Biochemist: This site on an Actinomycetota acyl-CoA thioester hydrolase mixes backbone groups that need hydrogen-bond partners with greasy and charged side chains. How can a minibinder satisfy them together?

The target is: MAEFVHTLRVRYAECDMQGHAFNAQYFTWLDIAHTELWRATVGPYQELVAAGFEIVVAEASARFRSPARFDDEIDIAVAVEALSRSSMTTGHTIRRGGDLLAECSLRHVCVDARELRKTPWPDAVRSAFEPLLAAG

The starting binder is: SEYTIRVKLLYPLVTDSPEADDKNGKPIQKAIIIIEKDGITTTITIIQPAVKEKVNIIEILVKVIKQ

Modelled complex:
Amino acid sequence: MAEFVHTLRVRYAECDMQGHAFNAQYFTWLDIAHTELWRATVGPYQELVAAGFEIVVAEASARFRSPARFDDEIDIAVAVEALSRSSMTTGHTIRRGGDLLAECSLRHVCVDARELRKTPWPDAVRSAFEPLLAAG
Amino acid sequence: SEYTIRVKLLYPLVTDSPEADDKNGKPIQKAIIIIEKDGITTTITIIQPAVKEKVNIIEILVKVIKQ
């Protein structure tokens, strides 16, 4: 079973003067990888919005192991670790080659688009993600 | 040394808690950012009036923890 992986190159604007990526940029990278997982799984995010739903990040975490640096090519692996009625938890690892740089997590919550209140996932979304739920 | 950042958005997106309003009953948004580095824990609490717009916790993090 292949895990979902999104690859990107660390850009100059994402780094301090020493070439180390700002730690906050890791969360932008998680959002990018999640968006691509979403596109690959259910389709463009804008279709969910057109249906009257939105996704918000209610929780995020990162454990930094080793710094990402300017011009690194990094792989962001994403796994669906939990899927509830209204939320989804994804686990992420960020690697440079074989080197683990960070271990991260996001929790997304489905909300209605008007009032931004928690609402159950549309059935199509739940059905698309349920088979991806990690065995562990 | 290890470095961990955890963020939780408490209100109004995920709860109907009484803490979702200020003293005057106006809805608020609360984000708690916990940074643990080299045995030191720093907690940053952001409280603002709730808006109808989607709150992007990642955008908040980028502004607060640029280091």

Structural biologist: The structures and binding effects here are computed rather than measured, and may be mistaken.

Biochemist: Take K54R+L61E. Binder K54 touches target V56 and hydrogen-bonds to the I55 backbone, while L61, on the binder's helix, rests against target F27.

Structural biologist: This variant is a poorer predicted binder, and cannot be placed reliably on the target. A carboxylate beside an aromatic ring may be costly, though either substitution could be responsible.

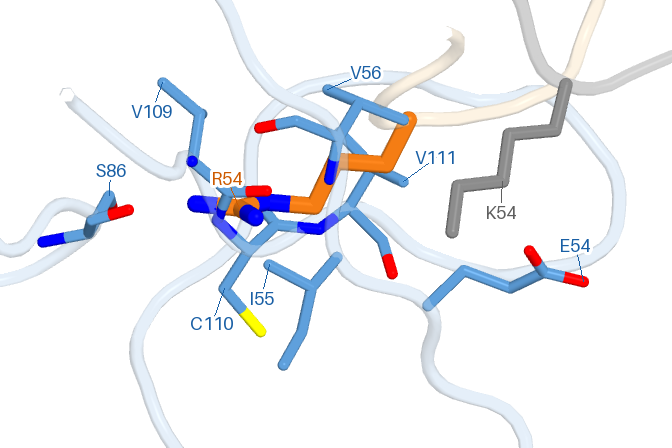
K54R is overlaid on the earlier pose near target E54, I55 and V56, with the old side chain gray, the new orange and the target blue. Throughout, dashed lines are the polar contacts of just the one model drawn; the text counts only contacts that most of the models share.

Biochemist: What about I5T? This binder strand residue contacts target F27 and F64 and pairs with the A62 backbone.

Structural biologist: It is expected to reduce affinity, and the binding arrangement becomes uncertain. Threonine keeps the branching but is smaller and polar, probably a poor match for those rings.

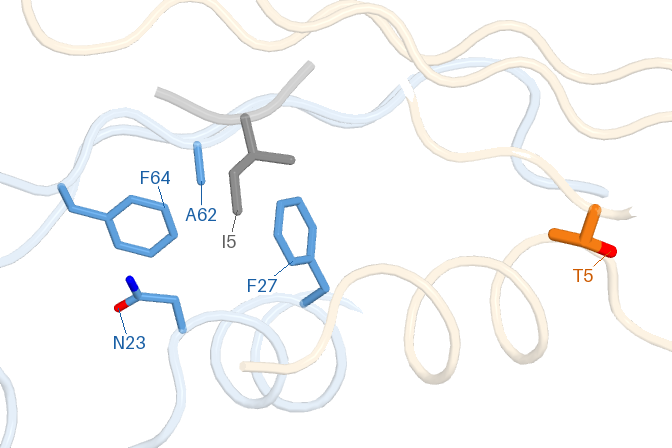
I5T is overlaid on the earlier pose beside target F27, A62 and F64.

Biochemist: And E2Y+V7T? Binder E2 forms a salt bridge with target R63, and V7 pairs with target A60 through the backbone.

Structural biologist: The pair is predicted to destabilize the complex. No dependable placement emerges, so the lost charge and added polarity are only possible causes.

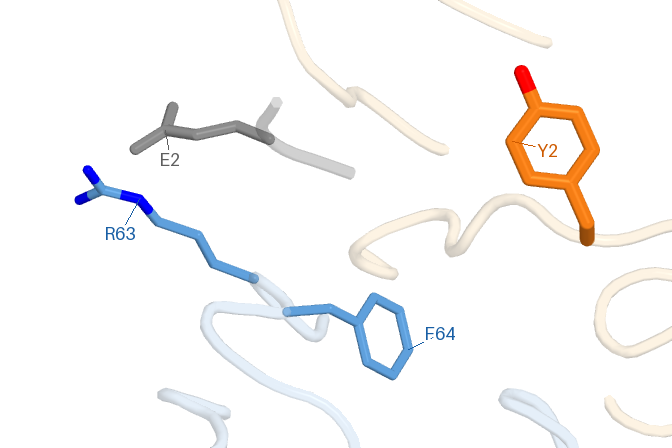
E2Y is overlaid on the earlier pose near target R63 and F64.

Biochemist: I57M changes a binder helix residue lying against target V57.

Structural biologist: Predicted binding is about unchanged. Methionine only grazes V57, suggesting that a snug fit there matters little.

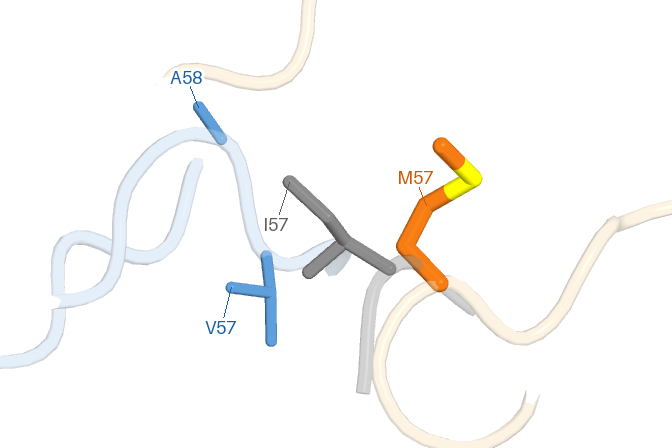
I57M appears beside target V57 and A58.

Biochemist: What of R6Y+K54G? Binder R6 touches target S61, and K54 holds target I55 and V56.

Structural biologist: Expected affinity is similar, so the start remains the current lead. Binder G54 loses its contacts, but Y6 keeps target S61 and hydrogen-bonds to E59. Binder K8 also bridges to E59, and Y11 meets target L116. Gains may offset losses.

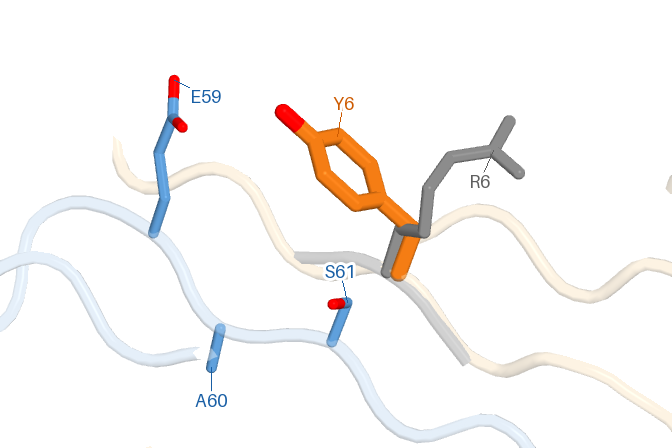
R6Y is shown with target E59, A60 and S61.

Biochemist: V62K alters a binder helix position touching target A24.

Structural biologist: That gives a better predicted binder, which becomes the current lead. Lysine still touches A24, so contacts don't explain the gain. A polar residue may simply suit this position.

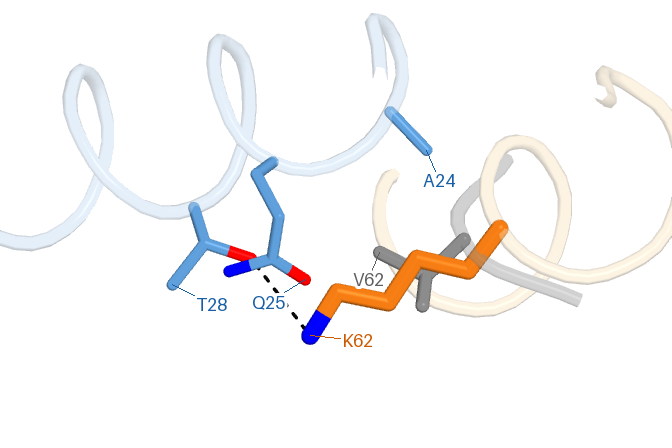
V62K is drawn near target A24, Q25 and T28.

Biochemist: How about D21Y+V51T? Neither binder loop residue has a lasting target contact.

Structural biologist: Together they are expected to enhance affinity greatly, and both are carried forward. Binder Y21 makes no lasting contact, and T51 just brushes target L116. Binder T4 and L9 gain contacts with target R63 and V57, while binder K8, L13 and I57 lose contacts. The benefit may be indirect, and neither substitution can be credited alone.

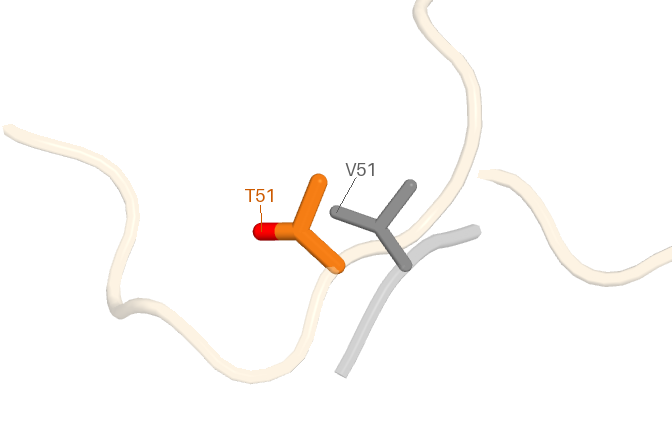
V51T is shown with no target residue close enough to draw.

Biochemist: Consider Y3I+L61F. Binder Y3 touches target N23 and F64, hydrogen-bonding to N23 and the F64 backbone, while L61 meets target F27.

Structural biologist: This is a poorer predicted binder than the current lead. Binder I3 keeps F64 but loses N23, and F61 touches target A24 and F27. Losing tyrosine's reach and hydroxyl may matter, as may the bulkier helix residue.

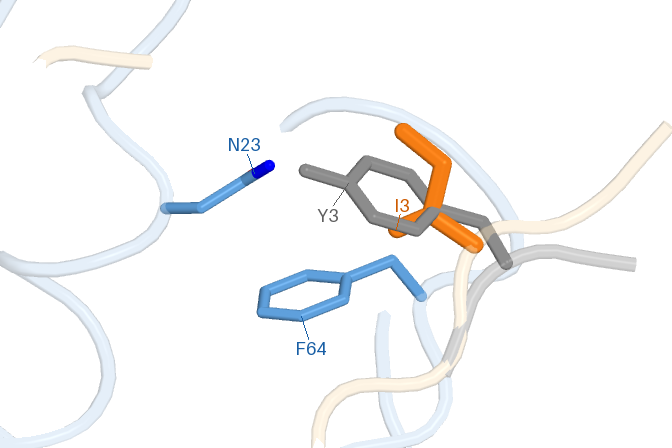
Y3I appears with target N23 and F64.

Biochemist: And Y3A+L61I, replacing those same residues?

Structural biologist: Predicted affinity falls. Binder A3 retains only its backbone bond, while I61 contacts target A24 and F27. This again suggests that tyrosine's side chain contributes, although neither variant isolates it.

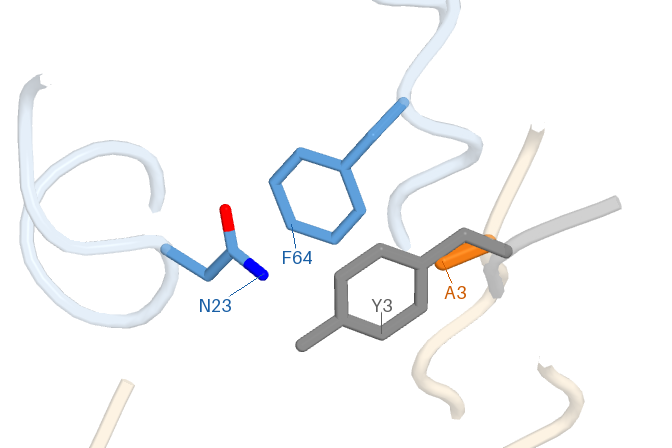
Y3A is drawn beside target N23 and F64.

Biochemist: What does E2D+K62D do? Binder E2 bridges to target R63, and K62 now only skims target A24 and Q25.

Structural biologist: It makes little predicted difference, and the current lead stays. The aspartates lightly touch R63 and A24, respectively. Neither the salt bridge nor the lysine's positive charge seems essential.

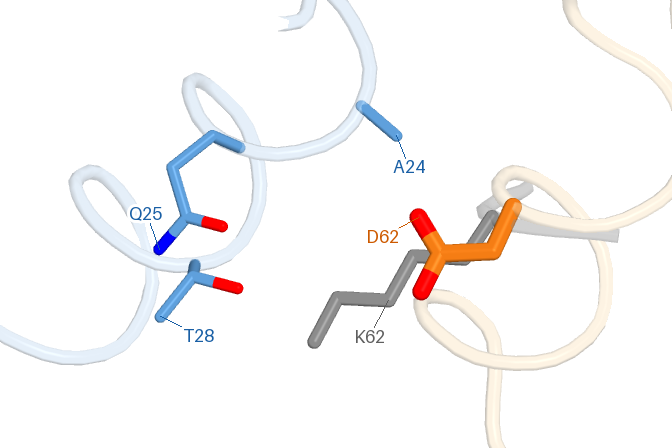
K62D is shown near target A24, Q25 and T28.

Biochemist: In I40K+I65L, binder strand residue I40 has no lasting target contact, and helix residue I65 grazes target N23.

Structural biologist: The combination is predicted to stabilize the complex and joins the current lead. Binder L65 settles against target N23 and A24, and binder Q67 gains hydrogen bonds to their backbones. Leucine's shape may seat the helix end better, though K40, still without a target partner, could help indirectly.

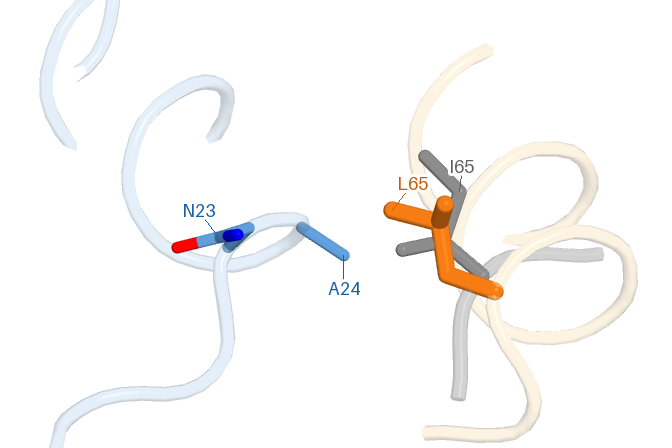
I65L appears beside target N23 and A24.

Biochemist: What about I5Y+Q67Y? Binder I5 lies against target F27 and F64, and Q67 touches target F22 besides making those hydrogen bonds.

Structural biologist: Expected affinity drops sharply. Binder Y5 keeps its neighbors and adds a hydrogen bond to target N23, but Y67 loses its bonds and only brushes F22 and N23. A loosened tail or crowding at position 5 could be responsible.

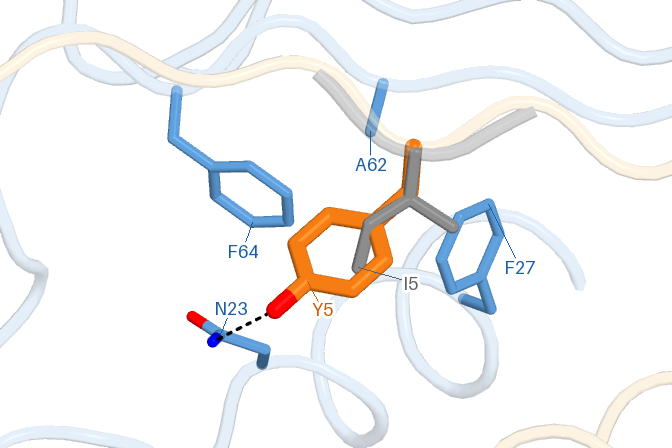
I5Y is drawn among target N23, F27, A62 and F64.

Biochemist: And V7W+K52D? Binder V7 pairs with target A60, while loop residue K52 lightly touches target R114 and L116.

Structural biologist: The variant is a poorer predicted binder. Tryptophan reaches target F27, V57 and A60, but binder L9 loses packing against V57 and A58, and binder D52 has no lasting contact. The large ring may displace its neighbors.

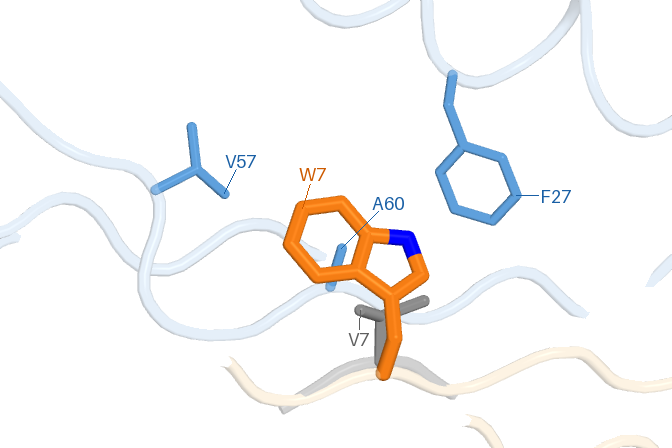
V7W is shown with target F27, V57 and A60.

Biochemist: I5M+L61G changes binder residues that share target F27. I5 also meets target F64, and L61 target A24.

Structural biologist: It is predicted to destabilize the complex considerably. Methionine keeps F27 but loses F64, glycine merely skims A24, and binder Q67 loses its hydrogen bonds. Glycine removes a hydrophobic side chain and may also loosen the helix.

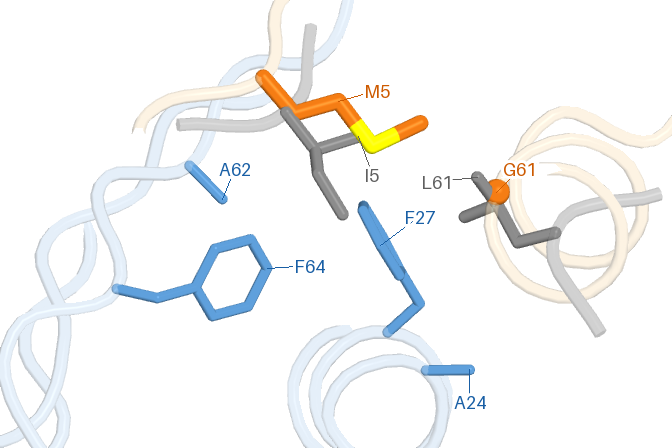
I5M+L61G appears with target A24, F27, A62 and F64.

Biochemist: How does Y11F+K54E fare? Binder Y11 touches target V56 and L116. K54 now bridges to target E54 alongside its I55 and V56 contacts.

Structural biologist: It is a far poorer predicted binder. Binder F11 loses steady contact, and the new glutamate keeps only V56. Repulsion from target E54 could explain why glycine was tolerated here, but the missing tyrosine hydroxyl may also count.

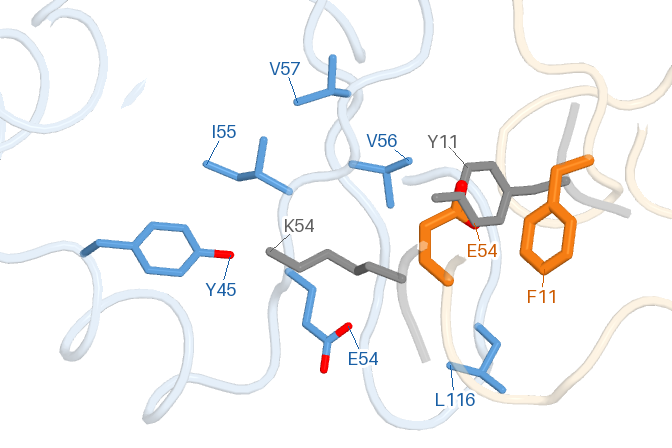
Y11F+K54E is drawn near target E54, I55, V56 and L116.

Biochemist: And I5V+Q67R? Binder I5 sits against target F27 and F64, and Q67 against target F22, N23 and A24.

Structural biologist: They are expected to reduce affinity greatly. Valine keeps the same partners, while arginine bridges to target D16 and makes a backbone bond with N23, without F22 or A24. The salt bridge apparently cannot repay the smaller side chain at position 5, the rearranged tail, or both.

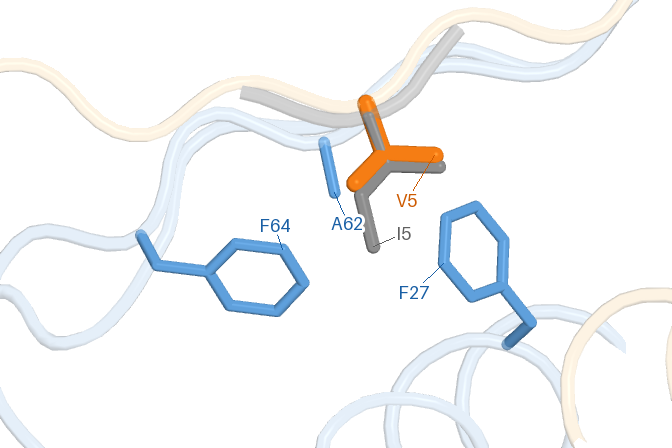
I5V is shown beside target F27, A62 and F64.

Biochemist: Which design is best overall?

Structural biologist: The one carrying D21Y+I40K+V51T+V62K+I65L, a far better predicted binder than the start, with a confidently modelled interface.

Its sequence is: SEYTIRVKLLYPLVTDSPEAYDKNGKPIQKAIIIIEKDGKTTTITIIQPATKEKVNIIEILKKVLKQ

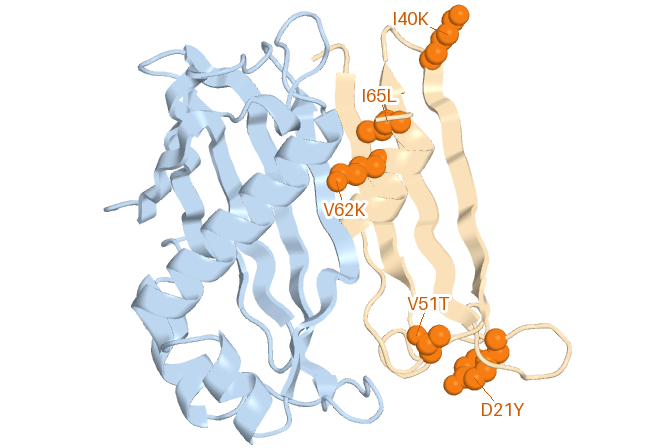
The whole complex shows the target pale blue, the binder pale orange and side chains that differ from the start as orange spheres.

Biochemist: So what does this target want from a binder?

Structural biologist: The predictions favor a strand whose positions 3, 5, 7 and 9 pair with the backbone of target F64, A62, A60 and A58. Binder I5, I58 and L61 cover target F27 with aliphatic side chains, and L65 rests against target N23 and A24. Around them, the preferred binder residues are Y3 for target N23, Y11 for target V56 and L116, K54 for target E54, and Q67 for backbone hydrogen bonds. Binder position 62 seems to prefer a polar residue.

The predictions argue against replacing binder I5 or L61, putting a large ring at position 7, or facing target E54 with an acid. Most of that evidence comes from paired substitutions, so each individual preference remains an inference.